# Mutating a nanobody against dihydrodiol dehydrogenase

The target is dihydrodiol dehydrogenase from Actinomycetes.

Target sequence: MTIIHNEGQDPIIQIANEFTVIQVSYTSTGQRERLLVSSPRLGFQTLLDPLQLESLTWQPPEMYSKLLDTPYGPGTELNARPLSALLGKD

Starting nanobody, numbered sequentially along the chain: QVQLQESGGGLVQAGGSLRVSCAASGRSTDDFAFAWFRQAPGKEREFLAAMLVNGTAEYGDSVRGRFTISRDYAKNSVDLQLDGLRPEDTAVYYCAAGEAGRFNGKRGTGGYWGQGTQVTVSS

Co-folded model of the target and the binder:
Amino acid sequence: MTIIHNEGQDPIIQIANEFTVIQVSYTSTGQRERLLVSSPRLGFQTLLDPLQLESLTWQPPEMYSKLLDTPYGPGTELNARPLSALLGKD
Amino acid sequence: QVQLQESGGGLVQAGGSLRVSCAASGRSTDDFAFAWFRQAPGKEREFLAAMLVNGTAEYGDSVRGRFTISRDYAKNSVDLQLDGLRPEDTAVYYCAAGEAGRFNGKRGTGGYWGQGTQVTVSS
Repeated sequence: MTIIHNEGQDPIIQIANEFTVIQVSYTSTGQRERLLVSSPRLGFQTLLDPLQLESLTWQPPEMYSKLLDTPYGPGTELNARPLSALLGKD
Repeated sequence: QVQLQESGGGLVQAGGSLRVSCAASGRSTDDFAFAWFRQAPGKEREFLAAMLVNGTAEYGDSVRGRFTISRDYAKNSVDLQLDGLRPEDTAVYYCAAGEAGRFNGKRGTGGYWGQGTQVTVSS
């Protein structure tokens, strides 16, 4: 875990493994508090509010595994299962 | 709907500087990320820089250290300062932007695009 400190910004928590790096930071817009979750590797980012974050505390681990298995993942770096494999061969 | 308008392009001598700006209108961009790209004739569109929702800047390898992305809150714009310009920096510079959760700033997908501003660097 790395904490990145930038002047005039909230700290950024960075978590990494051998596959990816994720950054999480606090943000507030018009009194709405949210976490910004970003993938520098993939170029995606999302905002999660307290209700969305609360919902994660009750998800079973297989929900996250299912998200990682989707053939429509975040781009060309993930292999999508070809349609022919889903419909059979020949 | 969001409209993006680039400005600040022009002709400059090698070694010079320009500041290009991306102004957004039509709706709130509070949850938007912004990105700058360029495309020269016969070349693929190239990622230059992104401004994440939290103000974090990310840069492409070819421009790291020479270009600086920043937010101008008074003008409601996202600017790209182009320093140390070379003839190979000649291109149309494009702004793209979109909502967190939809827009990919590195690929320029899932968002809105401006019309571009021409930057020409003479030797």

Every binding verdict rests on a predicted interface, so structures and outcomes alike are computed rather than measured.

## Candidate 1

What does Val53Leu/Thr56Ser do to affinity for the target?

Prediction: It reduces it sharply. In the binder's CDR2, Val53 nestles against target Leu36 and Leu47 and hydrogen-bonds through its backbone to Gln45, while Thr56 only grazes target Gln9 and Ile12. The variant has no reliable pose. Leucine may be too long for this hydrophobic patch, though neither mutation is tested alone.

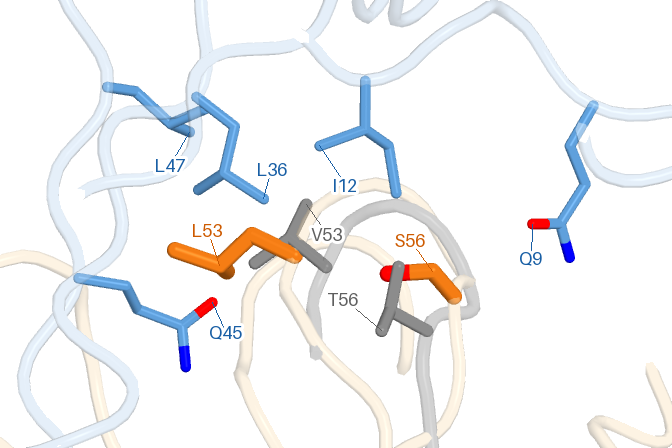
Val53Leu/Thr56Ser, with old side chains in gray, new ones in orange, and target Gln9, Ile12, Leu36, Gln45 and Leu47 in blue. In every panel, a dashed line is a polar contact in that particular model; the text follows the consensus of the predictions, so the two can differ.

## Candidate 2

For Asp31Gln/Asn104Tyr, in which direction does binding move, if any?

Prediction: Steeply downward. Binder Asp31, in CDR1, forms a salt bridge with target Arg34 and rests on Leu47. Binder Asn104, in CDR3, hydrogen-bonds to the backbone of target Leu42 and lies against Gly43 and Phe44. The mutations remove both the charge and the compact amide, and the variant cannot be placed with confidence.

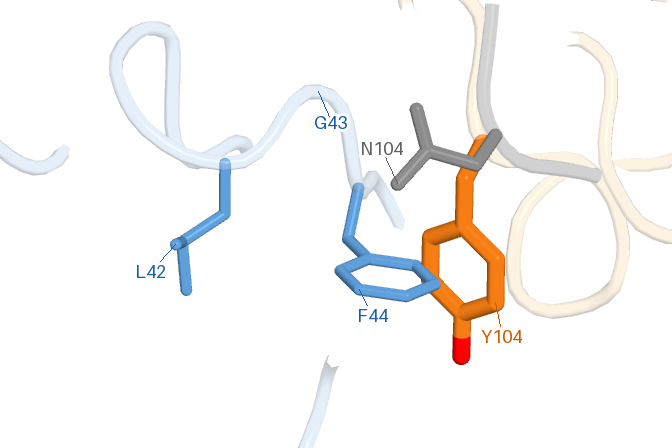
Asn104Tyr, laid onto the earlier design's pose, with target Leu42, Gly43 and Phe44.

## Candidate 3

How does Ala33Asp/Gly55Ser alter the way the binder recognises the target?

Prediction: Recognition worsens greatly. Ala33 in CDR1 and Gly55 in CDR2 only brush target Gln45 and Gln9, respectively. Such light contacts do not explain the loss, and no dependable pose shows what replaces them.

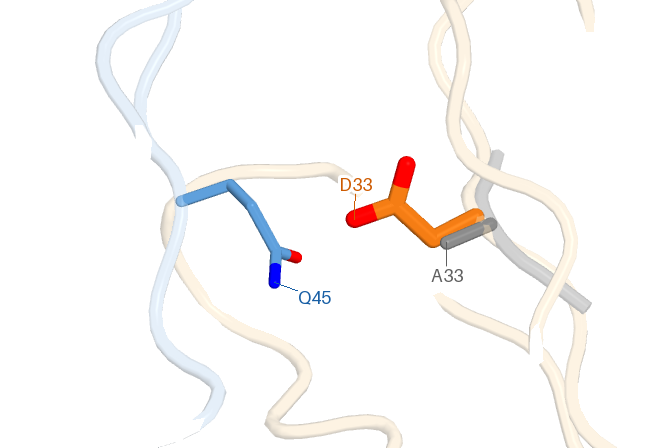
Ala33Asp with target Gln45.

## Candidate 4

What does Asp31Ala/Thr56Tyr do to affinity?

Prediction: It reduces it. Alanine cannot keep binder Asp31's salt bridge to target Arg34, and tyrosine puts a large ring where binder Thr56 skims target Gln9 and Ile12. The pose becomes uncertain, and either mutation could be responsible.

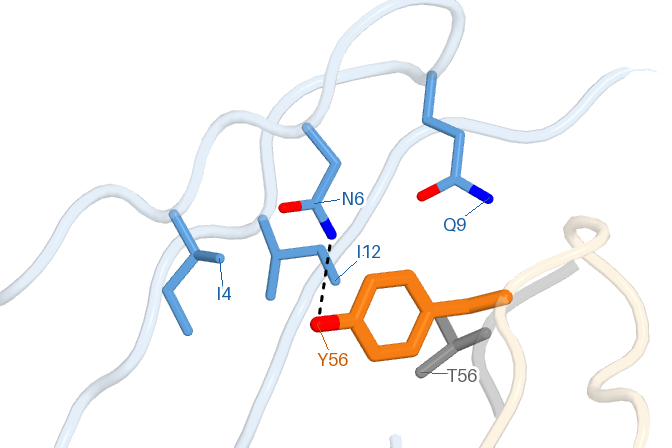
Thr56Tyr with target Ile4, Asn6, Gln9 and Ile12.

## Candidate 5

Which way, if any, does Asn104Trp move binding?

Prediction: Far downward. With this mutation alone, the binder no longer settles into a trustworthy pose. Tryptophan probably cannot reproduce asparagine's hydrogen bond to the backbone of target Leu42 or its close fit against Gly43 and Phe44.

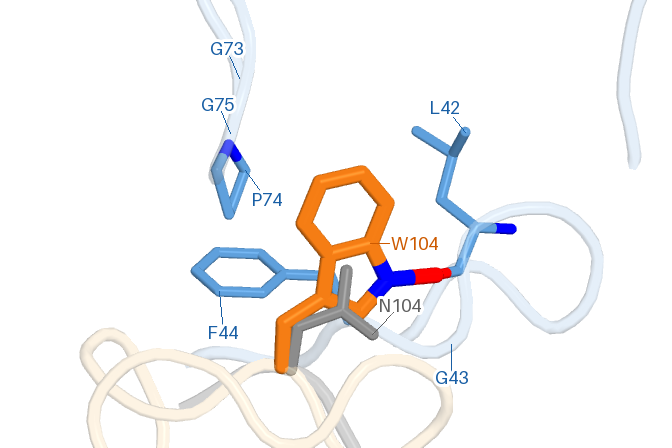
Asn104Trp with target Leu42, Gly43, Phe44 and Pro74.

## Candidate 6

How does Asp31Pro/Gly55Tyr alter recognition?

Prediction: Recognition worsens. Binder Pro31 makes only glancing contact with target Thr29, Arg34 and Leu47, and the salt bridge is gone. The pose shifts, and binder Tyr55 takes over from Asn54 in making a backbone hydrogen bond to target Gln9. Binder Asp30 leaves target Thr29, and Gly105 loses its bond to target Gly43, so the disturbance reaches all three CDRs.

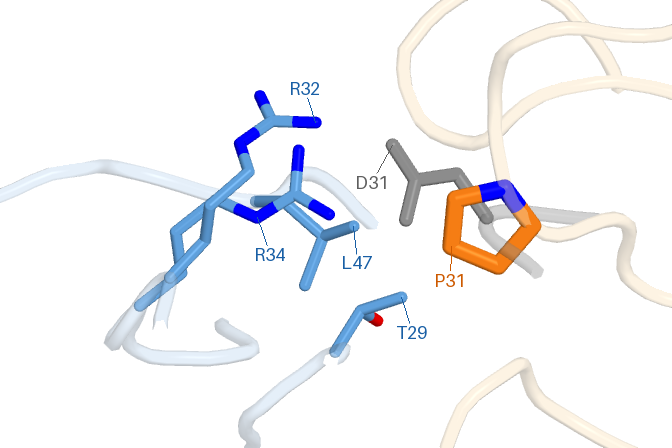
Asp31Pro with target Thr29, Arg32, Arg34 and Leu47.

## Candidate 7

What does Asn104Val do to affinity?

Prediction: It reduces it greatly. Valine is close to asparagine in size, but its side chain cannot hydrogen-bond to the backbone of target Leu42, and no convincing pose emerges. Since small and large replacements both fare badly, the amide itself seems to matter.

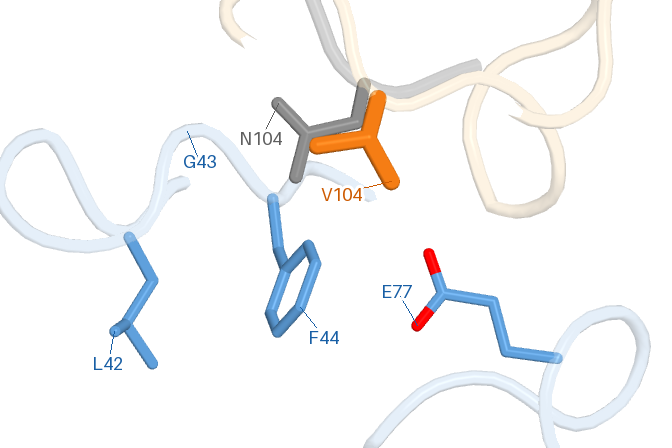
Asn104Val with target Leu42, Gly43, Phe44 and Glu77.

## Candidate 8

For Asp31Trp/Gly101His, what is the direction of any change in binding?

Prediction: Strongly downward. Gly101 in CDR3 pairs backbone to backbone with target Gln45, a strand residue, and a side chain may hinder so close an approach. Tryptophan also removes the charge that faces target Arg34. The variant's placement is too doubtful to show new contacts.

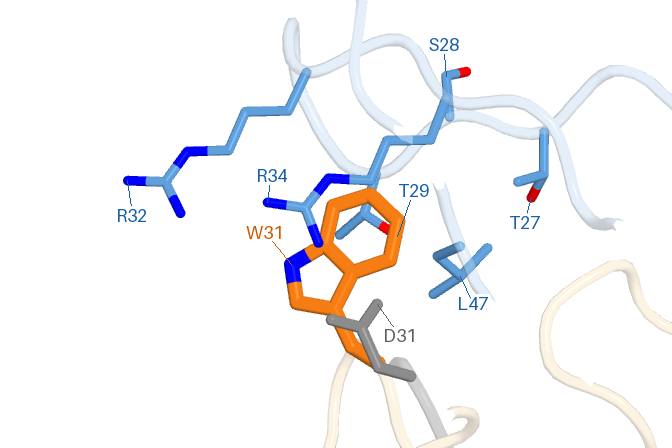
Asp31Trp with target Thr27, Thr29, Arg34 and Leu47.

## Candidate 9

How does Val53Ser/Gly55Phe affect recognition?

Prediction: It becomes much worse. Serine offers target Leu36 and Leu47 far less hydrophobic surface than binder Val53 does, while phenylalanine adds bulk near target Gln9. Either could matter, but there is no reliable pose to inspect.

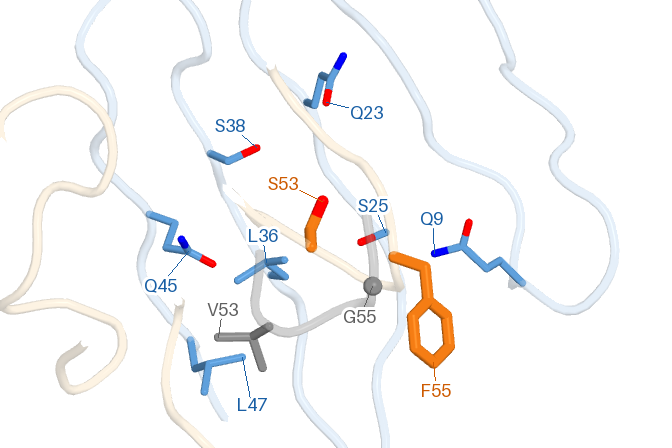
Val53Ser/Gly55Phe, laid onto the earlier design's pose, with target Gln9, Leu36, Gln45 and Leu47.

## Candidate 10

What does Ser28Asp do to affinity?

Prediction: It leaves it about the same. Neither residue at this CDR1 position keeps in touch with the target. The backbone bond between binder Gly105 and target Gly43 disappears at no evident cost. The starting nanobody remains the best design so far.

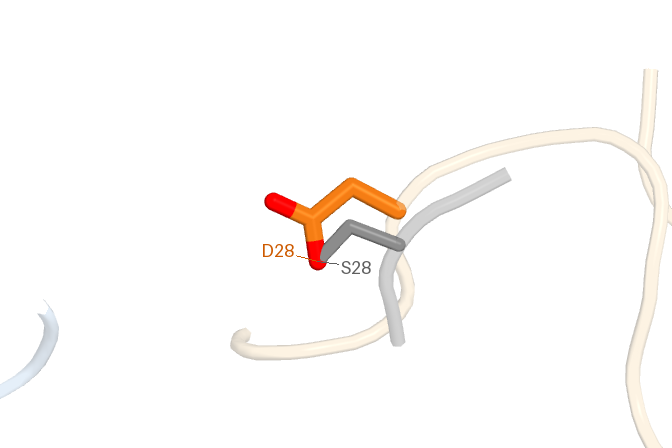
Ser28Asp, with no target residue near enough to draw.

## Candidate 11

For Gly105Val, in which direction does binding move, if any?

Prediction: Upward, as binding improves. In CDR3, Val105 keeps glycine's backbone-to-backbone hydrogen bond with target Gly43 and now also presses against that residue. Because Gly43 has no side chain, it plausibly leaves an open surface that a small hydrophobic group can cover. Gly105Val is carried forward.

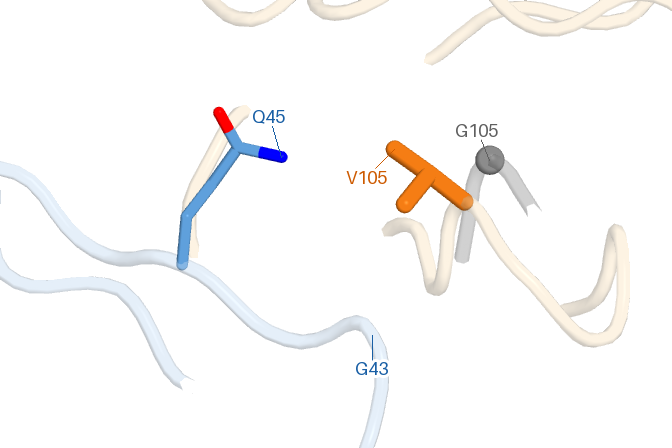
Gly105Val with target Gly43 and Gln45.

## Candidate 12

How does Arg102Met/Asn104Leu alter recognition?

Prediction: It worsens greatly compared with the best design so far. Arg102 in CDR3 has no lasting target contact, whereas binder Asn104 bonds to the backbone of target Leu42. Leucine resembles asparagine in shape but lacks its polarity. The pose becomes unreliable, as it does when Asn104 alone is replaced, although methionine may contribute.

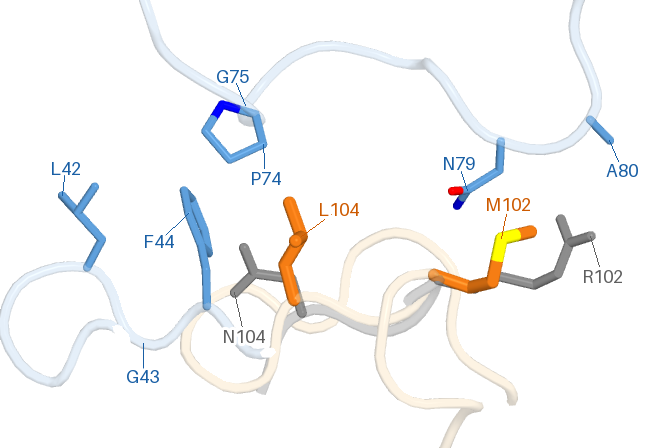
Arg102Met/Asn104Leu with target Leu42, Gly43, Phe44 and Asn79.

## Candidate 13

What does Glu58Tyr/Asn104Arg do to affinity?

Prediction: It reduces it sharply. In CDR2, Tyr58 leans on target Pro40, which glutamate only grazes. Binder Arg104 still meets target Phe44 but gives up the Leu42 hydrogen bond and the Gly43 contact, and binder Val53 slips off target Leu47. Being polar does not appear sufficient at position 104; asparagine's short reach probably counts too.

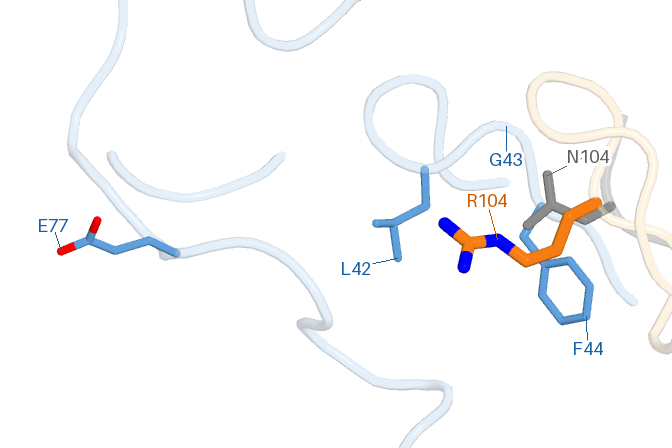
Asn104Arg with target Leu42, Gly43, Phe44 and Glu77.

## Candidate 14

Which way, if any, does Arg107His move binding?

Prediction: There is no appreciable change. This CDR3 position trades a faint contact with target Thr76 for an equally faint one with Leu42, so little seems to rest on it. The mutation is not kept.

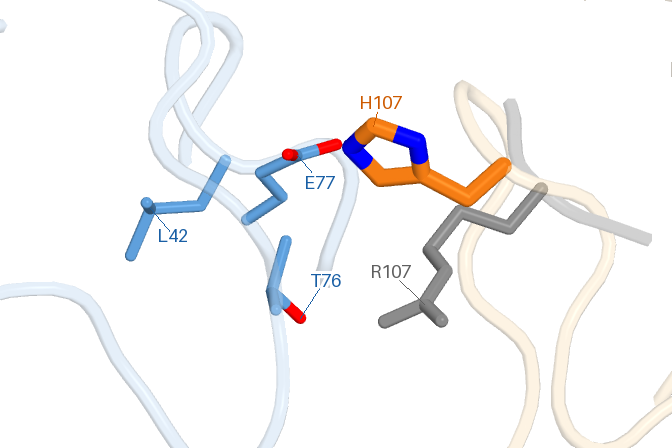
Arg107His with target Leu42, Thr76 and Glu77.

## Candidate 15

How does Ala33Gly/Lys106Tyr alter the way the binder recognises the target?

Prediction: Recognition improves. In CDR3, Tyr106 retains lysine's contact with target Gly43 and a hydrogen bond to the backbone of Pro40, and adds packing against Pro40, Leu42 and Arg81. Binder Gly33 grazes target Gln45 just as alanine does. Elsewhere, binder Arg107 gains a hydrogen bond to the backbone of target Glu77, while binder Arg64 comes near the like-charged target Arg81.

A broad aromatic ring plausibly suits these target loop residues, though the two mutations are not tested separately. Both are carried forward alongside Gly105Val.

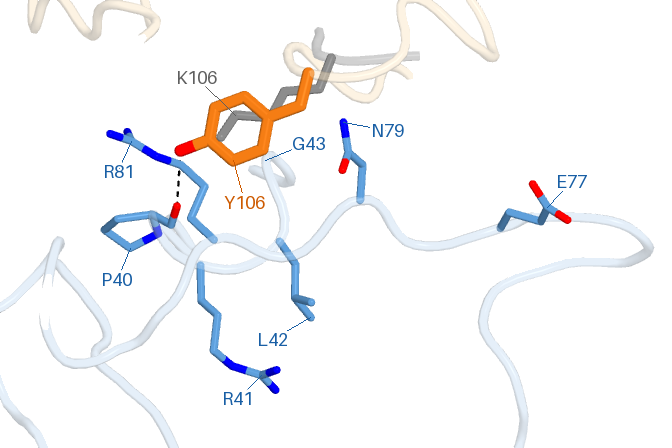
Lys106Tyr with target Pro40, Leu42, Gly43 and Arg81.

## Candidate 16

What does Asn54Asp/Thr109Glu do to affinity?

Prediction: It leaves it essentially alone. In CDR2, the similarly shaped Asp54 preserves asparagine's backbone hydrogen bond to target Gln9, its hydrogen bond to Ser25 and its contact with Leu36. Position 109 in CDR3 has no steady partner on the target before or after. This pair is set aside.

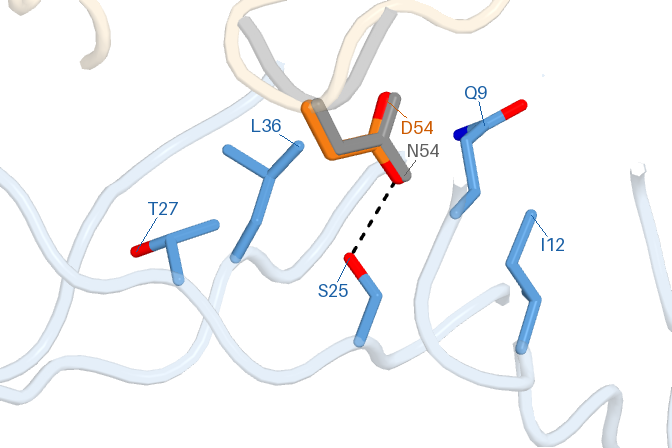
Asn54Asp with target Gln9, Ser25 and Leu36.

## Candidate 17

For Leu52Ser/Gly101Asn, what is the direction of any change in binding?

Prediction: Steeply downward. In CDR2, Leu52 rests on target Gln45, which serine scarcely reaches. Binder Asn101 hydrogen-bonds to target Thr46 and the backbone of Leu47, but loses glycine's backbone pairing with Gln45. A hydrogen bond to target Gln9 also passes from binder Thr56 to the backbone of Gly55. The new bonds apparently cannot make up for the contacts lost at target Gln45.

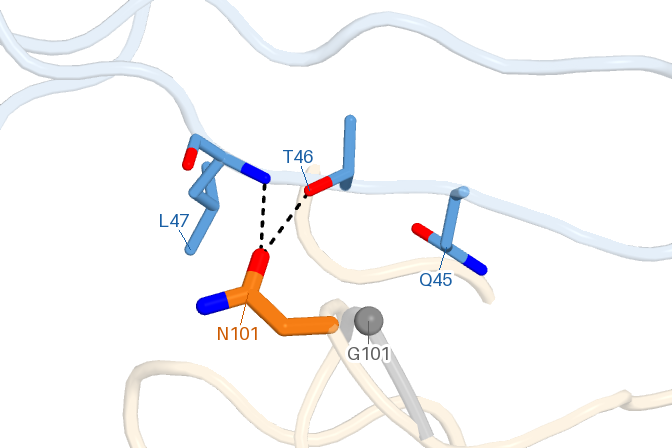
Gly101Asn with target Gln45, Thr46 and Leu47.

## Candidate 18

How does Glu58Leu/Thr109Glu affect recognition?

Prediction: It improves. Binder Glu58 lightly touches target Pro40 and Arg81, Leu58 brushes only Pro40, and binder position 109 still makes no lasting contact. The visible gain is next door, where the backbone of binder Tyr59 now hydrogen-bonds to target Arg81. The mutated residues' own contacts do not explain the result, so the effect may be indirect. Neither mutation is isolated, and both are carried forward.

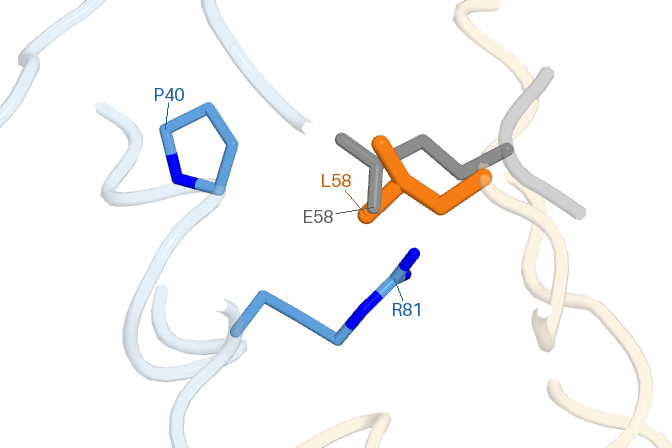
Glu58Leu with target Pro40 and Arg81.

## Candidate 19

What does Leu52Tyr/Asn54Leu do to affinity?

Prediction: It reduces it greatly. Binder Tyr52 keeps contact with target Gln45 and adds Ser38. Binder Leu54 lies against target Thr27 and Leu36 but forfeits the hydrogen bonds to Gln9 and Ser25. Binder Val53 also stops packing against target Gln45, and Tyr59 loses its bond to target Arg81. Extra bulk seems a poor exchange for these polar contacts.

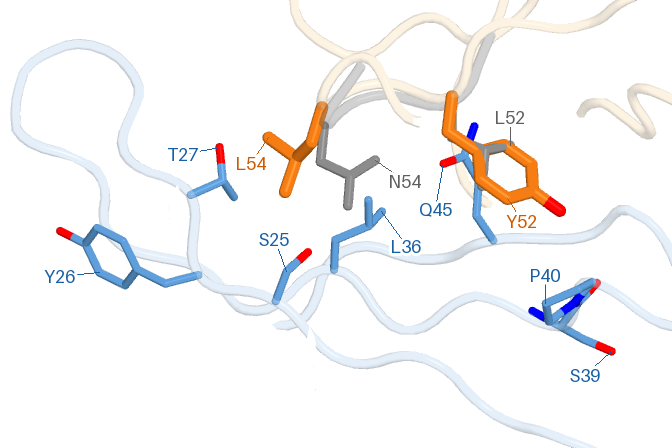
Leu52Tyr/Asn54Leu with target Ser25, Thr27, Leu36 and Gln45.

## What does this target want from a binder?

The best design overall is candidate 18, which carries Ala33Gly/Glu58Leu/Gly105Val/Lys106Tyr/Thr109Glu and is predicted to bind far better than the starting nanobody, with a confidently modelled interface.

Final sequence: QVQLQESGGGLVQAGGSLRVSCAASGRSTDDFGFAWFRQAPGKEREFLAAMLVNGTALYGDSVRGRFTISRDYAKNSVDLQLDGLRPEDTAVYYCAAGEAGRFNVYRGEGGYWGQGTQVTVSS

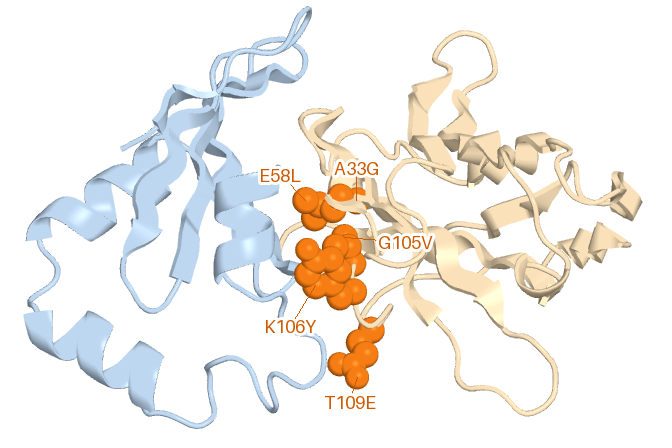
The whole final complex, with the target in pale blue, the binder in pale orange and side chains that differ from the start as orange spheres.

The predictions favor a CDR3 that follows the target's backbone from Pro40 to Leu47. Binder Asn104 is the clearest requirement, with its short amide bonded to target Leu42. Binder Ala100 and Gly101 stay small and close to the strand around target Gln45. Added packing is favored where existing hydrogen bonds survive, as with binder Val105 and, in company with Gly33, Tyr106.

In the other loops the evidence comes from paired mutations and is less certain. It favors an acidic residue at binder position 31 facing target Arg34, aliphatic side chains at 52 and 53 against target Gln45 and Leu36, and asparagine or aspartate at 54 to bond with target Ser25. Leu58 and Glu109 are favored together. In the final model, target Arg81 also meets binder Tyr106, the backbone of Tyr59 and, through a salt bridge, framework Asp61.

The predictions argue against replacing binder Asn104 and, more tentatively, against giving Gly101 a side chain, removing Asp31's charge, changing Leu52 or Val53, or enlarging Gly55. Above all, they disfavor gaining packing at the expense of an established hydrogen bond.